Target, a type II toxin-antitoxin system HicA family toxin: MSYRDVARKLATLGCREVPRKGGGSHRKWLNPASGQSTVVPDWGSKDLKTGTVRGVVKQLGLSQIDFDAA

Starting antibody Fv, numbered sequentially along each chain: VH: EVQLVQSGAEVKKPGSSVKVSCKASGGSFRRNSYSWVRQAPGQGLEWMGVIYPFVDKTDYAQKFQGRVTITADESTSTAYMELSSLRSEDTAVYYCARKGDEPERYAYAYWGQGTLVTVSS VL: NFMLTQPHSVSESPGKTVTISCTRSSGSIGSSYVQWYQQRPGSAPTTVIYRGTNRPSGVPDRFSGSIDSSSNSASLTISGLKTEDEADYYCQSYSSSSLHVVFGGGTKLTVL

A model of the two together, with the target as the first chain:
């Protein structure tokens, strides 16, 4: 699952990316419903590790089941 | 244990500003957001805005846009709310609040004790 | 933007059941989670329902929440009323478009 796939699911679940000034591989995300925020690595088309994706889901206060179904 | 401790009561004149502090302990300050909610005497809860320190993002309710500034100092684990151009209608108890941990993450589970701000001539 | 409308006050006798409504003015009530808070005089609010229907640890099971899409409302139901339940109750949701928090106007519950 690439960054683009993760970002699509996060947006579907009500999370928002915070635009960054300048470049970099770290994208900032917030979940207004949970009040949580995190960073998500953007490796382009390269898949993120499963543990990284699970960590993002947990850090944003999302259900893993809801994320998988999104 | 999560605690939010606010600065003491203030008496202000119309046209001045107030800055209320909210010191957080017992959890990760940086990864959480901090909201400000006020309550005028005998009235309901009114959401003012939020800060997300980790991603450096603020959002304000439209009613307060231009008068409110919410900031955070990660080194002291403290959120601040400053309200300018005070009027008598701004007399209220001001609360800071944080969303809960799992499973209660969608609710404000932690509230400061409240800070009474009185605006009188 | 939307409003959450609650009755200004409700009253009922100890041991009876009361329901407090929270009606959303535009957009679907089901598009975001609804929370309920209890506030006693001089105190900060405390959570009694989160995510529409769930109770935090320590909240008695006589407190329940429900969602009714046909009336576009959420409800807090308190059965077996006790005098200690006398408080103000607020519903809360958020706007999925602006991501701002919205509180209902509050309901004063009197237990006679």
């Amino acid at each position: 699952m690439s960054y683009r796939d993760v970002a699509r699911k996060l947006a579907t679940l009500g999370c928002r990316e915070v635009p960054r000034k300048g470049g970099g591989s770290h994208r900032k995300w917030l979940n207004p419903a949970s009040g949580q925020s995190t960073v998500v690595p953007d490796w382009g088309s390269k898949d993120l590790k499963t543990g990284t994706v699970r960590g993002v889901v947990k850090q944003l206060g999302l259900s893993q089941i809801d994320f998988d179904a999104a | 244990e999560v605690q939010l401790v606010q600065s003491g009561a203030e008496v202000k004149k119309p046209g001045s500003s107030v800055k209320v502090s909210c010191k957080a302990s017992g959890g990760s300050f940086r990864r959480n957001s901090y909201s400000w909610v006020r309550q005028a005497p005998g009235q309901g809860l009114e959401w003012m805005g939020v800060i997300y320190p980790f991603v450096d993002k603020t959002d304000y309710a439209q009613k307060f846009q231009g008068r409110v500034t919410i900031t955070a100092d990660e080194s002291t684990s403290t959120a601040y709310m400053e309200l300018s151009s005070l009027r008598s209608e701004d007399t209220a108890v001001y609360y800071c609040a944080r969303k809960g941990d799992e499973p209660e993450r969608y609710a404000y589970a932690y509230w400061g004790q409240g800070t009474l701000v009185t605006v009188s001539s | 933007n939307f409003m959450l409308t609650q009755p200004h006050s409700v009253s009922e006798s100890p041991g009876k059941t009361v329901t407090i409504s929270c009606t959303r003015s535009s957009g679907s009530i089901g598009s975001s989670y609804v929370q309920w808070y209890q506030q006693r005089p001089g105190s900060a609010p405390t959570t009694v329902i989160y995510r529409g229907t769930n109770r935090p640890s320590g909240v008695p099971d006589r407190f329940s929440g429900s969602i009714d899409s046909s009336s576009n409302s959420a409800s807090l139901t308190i059965s077996g009323l006790k005098t200690e339940d006398e408080a103000d109750y607020y519903c809360q949701s958020y706007s999925s478009s602006s991501l701002h928090v919205v509180f209902g106007g509050g309901t004063k519950l009197t237990v006679l």

All structures and binding effects here were computed, not measured.

## Trial 1: VH F54L+E104N

Once VH F54L+E104N was made, the predicted interaction with the target was greatly strengthened. In CDR-H2, Phe54 had rested against target Ser37, Thr38 and Val39; the smaller Leu54 kept Ser37 and Thr38. CDR-H3 position 104 made no lasting contact as Glu or Asn, while VL Leu99 gained target Leu30. Leucine may have fitted this strand better, or removing a negative charge may have helped, but neither edit was isolated. Both were carried forward, and this design became the template.

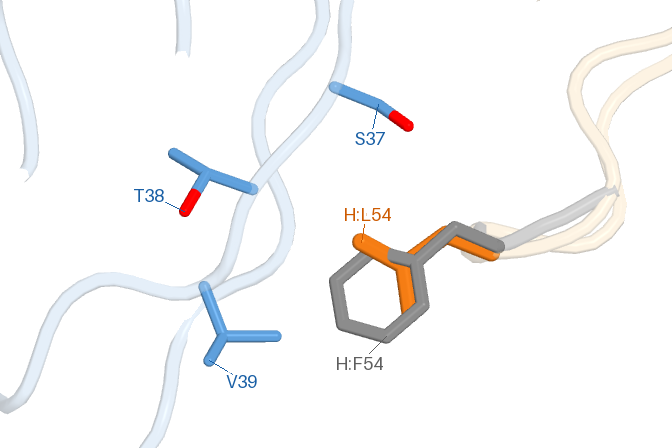
VH F54L beside target Ser37, Thr38 and Val39, with the old side chain gray, the new one orange and the target's residues blue. The close-ups each come from a single predicted structure, whose polar contacts are dashed; a bond that most other predictions lack is treated as absent in the text.

## Trial 2: VH K99Q + VL L99Y

Flag on VH K99Q + VL L99Y: predicted affinity loss. VH Lys99 in CDR-H3 had hydrogen-bonded to the backbone of target Pro32 and Ala33 and touched Ser34; Gln bonded to the Ala33 and Gly35 backbone instead. In CDR-L3, VL Tyr99 traded target Leu30 for Ala33, which VL Tyr94 lost. A neutral amide may have held the loop's carbonyls less well, though either edit could have been responsible.

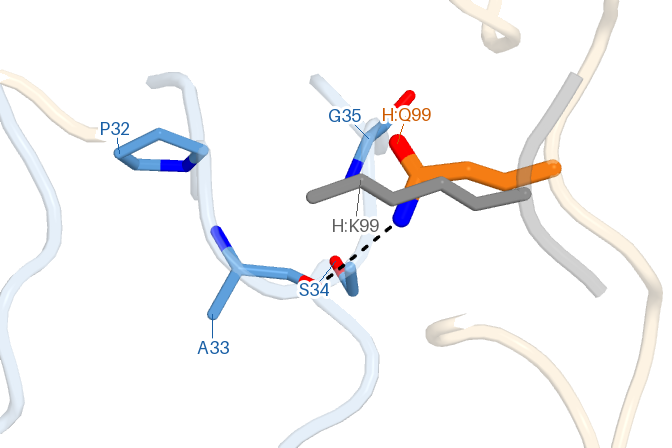
VH K99Q beside target Pro32, Ala33, Ser34 and Gly35.

## Trial 3: VH L54I

Once VH L54I was introduced, the modelled interaction weakened sharply relative to the template. Ile54 kept target Ser37 but lost Thr38. Elsewhere, VH Lys57 gained target Val18 and VL Leu99 lost Leu30. Since isoleucine and leucine match in size, shape was the likely cause: branching next to the backbone may have kept the side chain from lying along the strand.

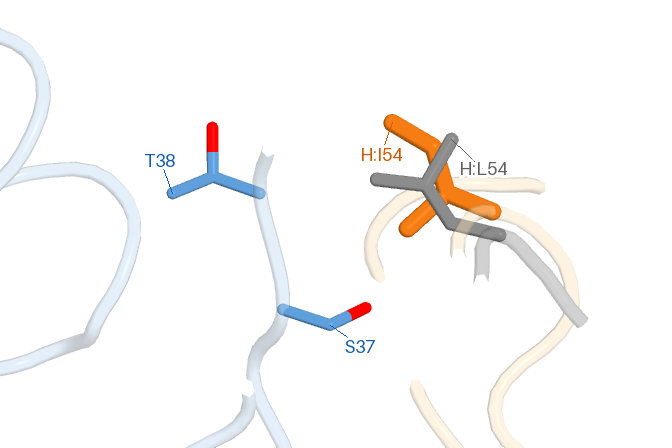
VH L54I beside target Ser37 and Thr38.

## Trial 4: VH S33L+V55Y

Against the target, the VH S33L+V55Y form was predicted to perform far worse than the template. Ser33 in CDR-H1 had hydrogen-bonded to the target Gly35 backbone through both main chain and side chain. Val55 in CDR-H2 had nestled among target Val18, Lys28, Leu30 and Ser37. The variant could not be placed reliably, suggesting that one or both sites lacked room for a larger residue.

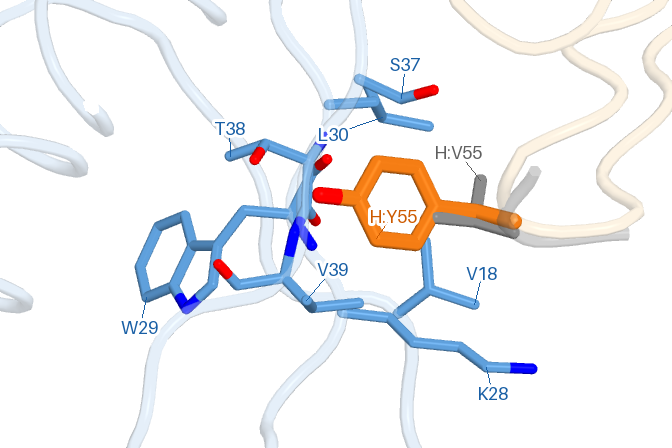
VH V55Y laid onto the template's pose, near target Val18, Lys28, Leu30 and Ser37.

## Trial 5: VH R105L

Once VH R105L was made, the predicted interaction stayed about as it was in the template. Arg105 in CDR-H3 had leaned on target Ser34 and Gly61, whereas Leu105 found no stable partner. Those arginine contacts apparently contributed little. The edit was not kept.

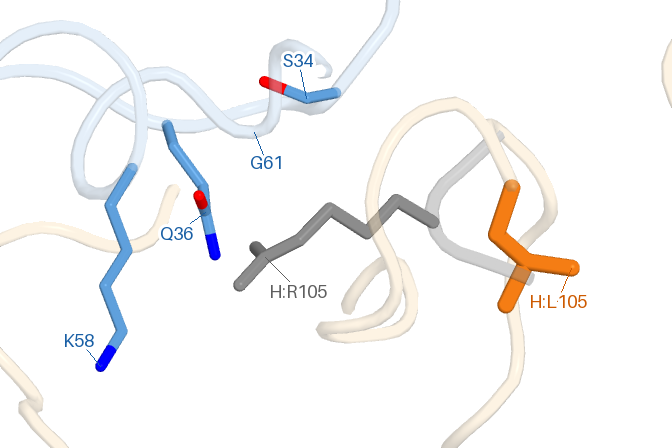
VH R105L with target Ser34, Gln36, Lys58 and Gly61.

## Trial 6: VH Y52N+Y106W

Flag on VH Y52N+Y106W: lower computed affinity than the template. Tyr52 in CDR-H2 had covered target Leu30 and Gly35; Asn52 instead hydrogen-bonded to Ser37 and the Gly35 backbone. In CDR-H3, Trp106 touched target Ala33 as Tyr had. Among other shifts, VH Leu54 reached target Lys28 and Val39, while VH Val55 lost Ser37 and VH Lys99 lost Pro32. The new polar bonds probably did not replace a ring over hydrophobic Leu30, although Y106W may have shared the cost.

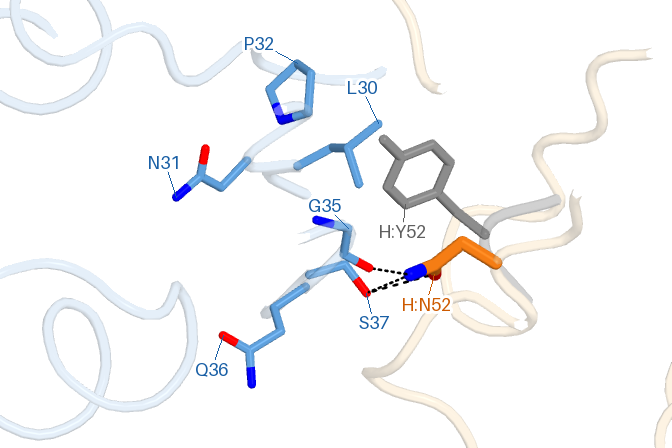
VH Y52N near target Leu30, Gly35 and Ser37.

## Trial 7: VH L54Y

Once VH L54Y was introduced, predicted binding fell far below the template's. Tyr54 kept target Ser37 and Thr38 and added Val39, as the original Phe had, but VL Tyr94 lost target Ala33 and VL Leu99 lost Leu30. A bulky ring here may have tilted the Fv, gaining local contact at the expense of VL.

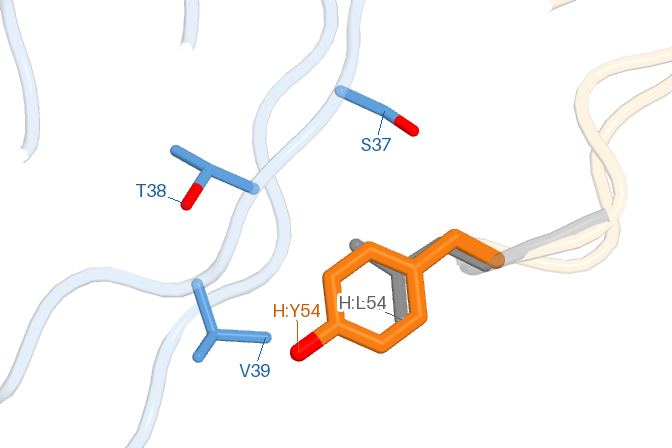
VH L54Y beside target Ser37, Thr38 and Val39.

## Trial 8: VH Y52M

Against the target, the VH Y52M form performed far worse than the template in the predictions. Met52 retained target Leu30 and Gly35 and added Gln36. Other contacts formed too, but VH Val55 lost target Ser37, VH Lys99 lost Pro32 and VL Tyr94 lost Ala33. These exchanges did not clearly explain so large a drop. Perhaps the flat, rigid tyrosine had braced its neighbours as neither Met nor Asn could.

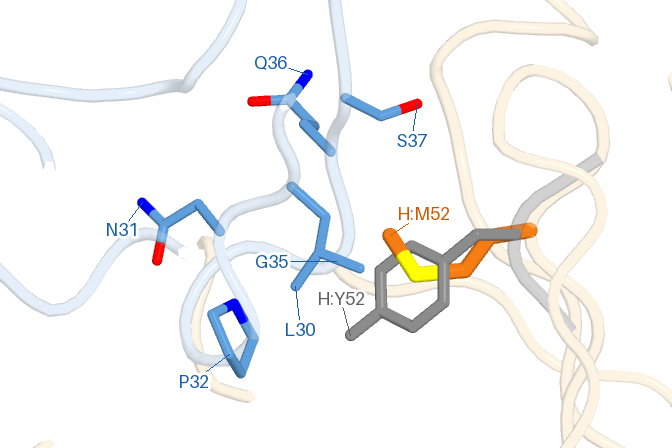
VH Y52M near target Leu30, Gly35 and Gln36.

## Trial 9: VH V55W

Once VH V55W was made in the template, the modelled interaction was severely undermined. No dependable binding geometry emerged. Valine had fitted between target Val18, Lys28, Leu30 and Ser37, a strand surface that probably lay too close to admit an indole.

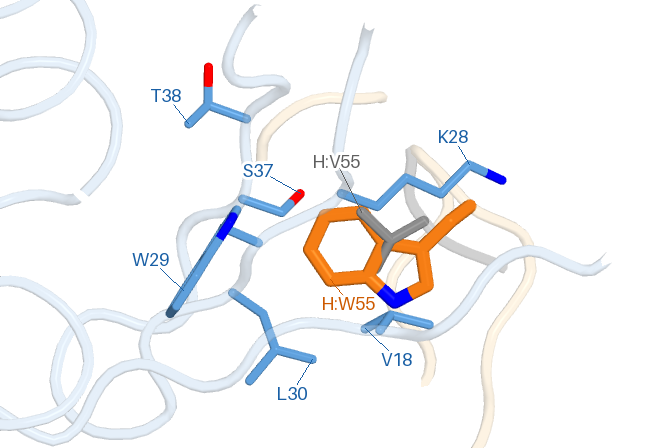
VH V55W laid onto the template's pose, near target Val18, Lys28, Leu30 and Ser37.

## Trial 10: VL L99K

Flag on VL L99K: little or no change in expected affinity. Leu99 had touched target Leu30 and Pro32; Lys99 lay against the like-charged target Arg16. VH Lys57 also neared Arg16, VH Asp59 formed a salt bridge with it, and VL Tyr94 lost target Ala33. The bridge may have offset the repulsion and lost packing. The template stayed unchanged.

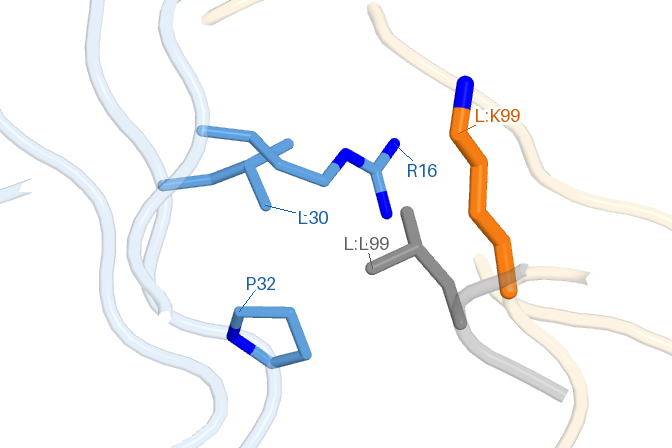
VL L99K with target Arg16, Leu30 and Pro32.

## Trial 11: VH S33R+K99R

Once VH S33R+K99R was introduced, the computed interaction became much weaker than the template's. Ser33 and Lys99 had together held the target backbone at Pro32, Ala33 and Gly35, and the variant yielded no trustworthy complex. Arginine can donate hydrogen bonds, but its bulk at either position may have crowded this close approach.

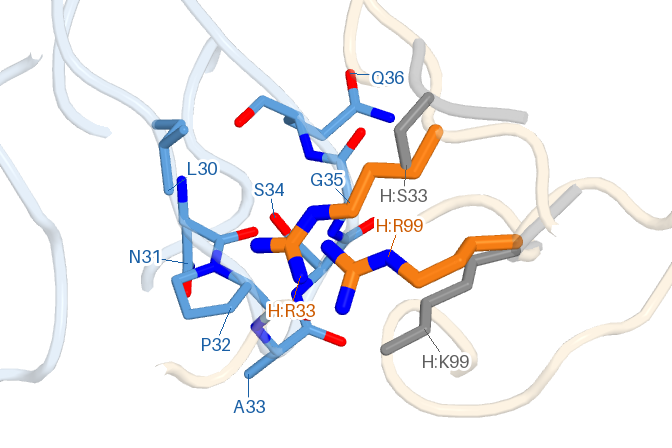
VH S33R+K99R laid onto the template's pose, along target Leu30 to Gln36.

## Trial 12: VH S33T+R105L

Against the target, the VH S33T+R105L form was predicted to perform worse than the template. The Fv bound in a different arrangement: Thr33 left target Gly35 and only grazed Thr12, while Leu105 met Ala7 and Ala11 instead of Ser34 and Gly61. Because R105L alone had been about neutral, suspicion fell on S33T. Even an added methyl may have disturbed the bonds to Gly35.

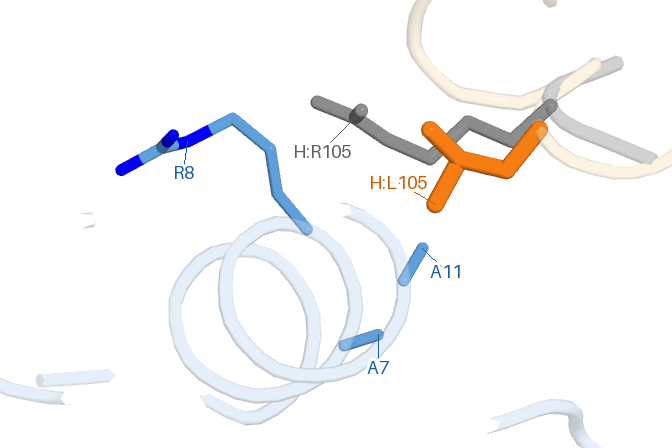
VH R105L near target Ala7, Arg8 and Ala11, with the template laid onto the new pose.

## Trial 13: VH L54V+Y106W

Once VH L54V+Y106W was made, the predicted interaction was heavily undermined. In the template, Leu54 had contacted target Ser37 and Thr38, and Tyr106 had contacted Ala33; the variant's placement was too uncertain to assign contacts. Trp106 had been accommodated in trial 6, so the short valine, branched like isoleucine, was the likelier cause, though it was not tested alone.

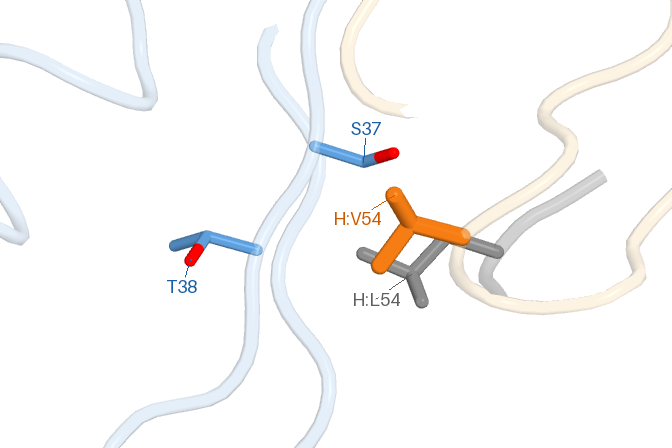
VH L54V beside target Ser37 and Thr38.

## Trial 14: VH V55H+Y106I

Flag on VH V55H+Y106I: a large predicted affinity loss from the template. The Fv found no convincing position on the target. His55 put a larger, polar ring where valine had met target Val18 and Leu30, and Ile106 removed the aromatic face beside target Ala33. Either could have mattered, but the result echoed the other rings tried at VH 55.

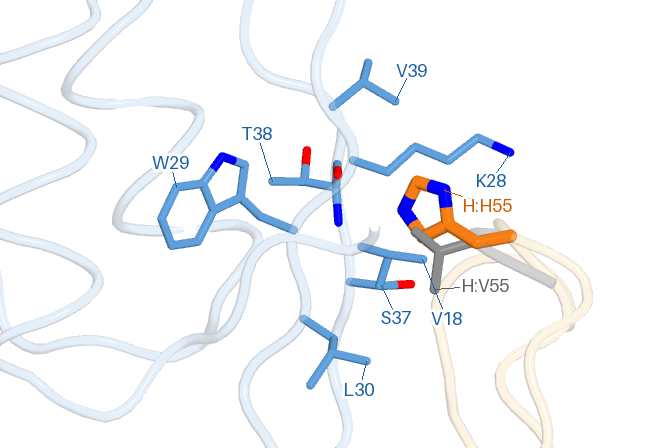
VH V55H laid onto the template's pose, near target Val18, Lys28, Leu30 and Ser37.

## Trial 15: VH K99V

Once VH K99V was introduced into the template, the modelled interaction weakened greatly. Val99 still touched target Ser34 but could not hydrogen-bond to the Pro32 and Ala33 backbone. VL Tyr94 gained target Pro32, and VH Arg105 lost Ser34. This single edit suggested that lysine's value lay in reaching the loop's carbonyls with a charged amine.

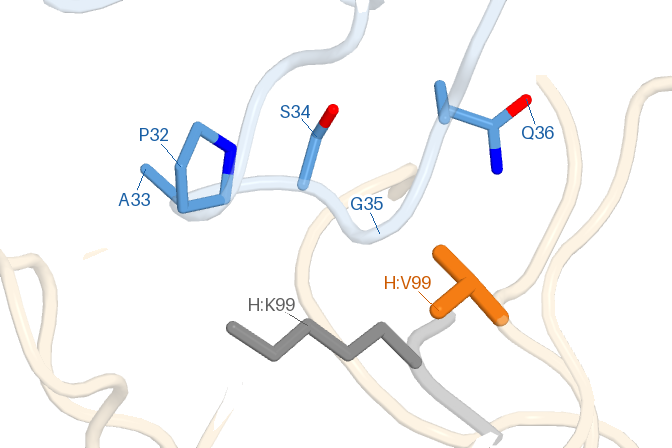
VH K99V beside target Pro32 to Gln36.

## Trial 16: VH N32F

Against the target, the VH N32F form was predicted to perform better than the template. Asn32 in CDR-H1 had hydrogen-bonded to target Gln36; Phe32 lay against that residue, and VH Arg31 supplied a hydrogen bond to it instead. VH Arg105 left target Ser34 and bonded to the Gly61 backbone. The gain may have come from covering Gln36 with a ring while it kept a polar partner. The edit was carried forward.

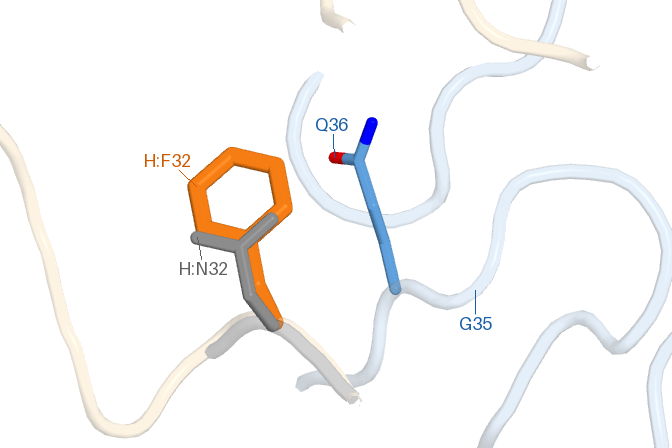
VH N32F beside target Gly35 and Gln36.

## Final design

The best design carried VH N32F+F54L+E104N. It was predicted to bind far better than the start, with a confidently modelled interface.

Final sequence: VH: EVQLVQSGAEVKKPGSSVKVSCKASGGSFRRFSYSWVRQAPGQGLEWMGVIYPLVDKTDYAQKFQGRVTITADESTSTAYMELSSLRSEDTAVYYCARKGDEPNRYAYAYWGQGTLVTVSS VL: NFMLTQPHSVSESPGKTVTISCTRSSGSIGSSYVQWYQQRPGSAPTTVIYRGTNRPSGVPDRFSGSIDSSSNSASLTISGLKTEDEADYYCQSYSSSSLHVVFGGGTKLTVL

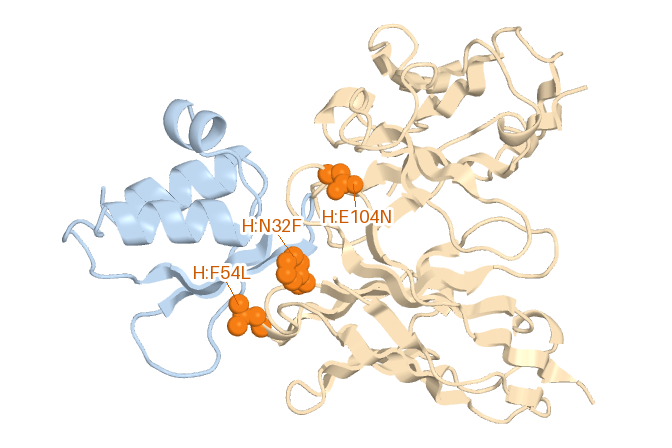
The whole final complex, with the target pale blue, the binder pale orange and the side chains of VH N32F+F54L+E104N as orange spheres.

## What this target wanted from a binder

The predictions favored a close grip on the target backbone from Pro32 to Gly35, using a small serine at VH 33 and a long, charged lysine at VH 99. Against the adjoining strands, they favored well-fitted CDR-H2 side chains: tyrosine at VH 52 over target Leu30, leucine at VH 54 along Ser37 and Thr38, and compact valine at VH 55 beside Val18 and Lys28. They also favored phenylalanine at VH 32 against target Gln36. VH 105 and VL 99 were more forgiving, accepting Leu and Lys respectively, and the role of VH Asn104 remained unresolved.

The predictions disfavored designs that enlarged VH 33, put a ring at VH 55, replaced VH Tyr52 or VH Lys99, or placed an aromatic or beta-branched residue at VH 54, although some of this evidence came from paired edits. Side-chain shape and preserved hydrogen bonds to the target backbone appeared to matter more than simply adding contacts.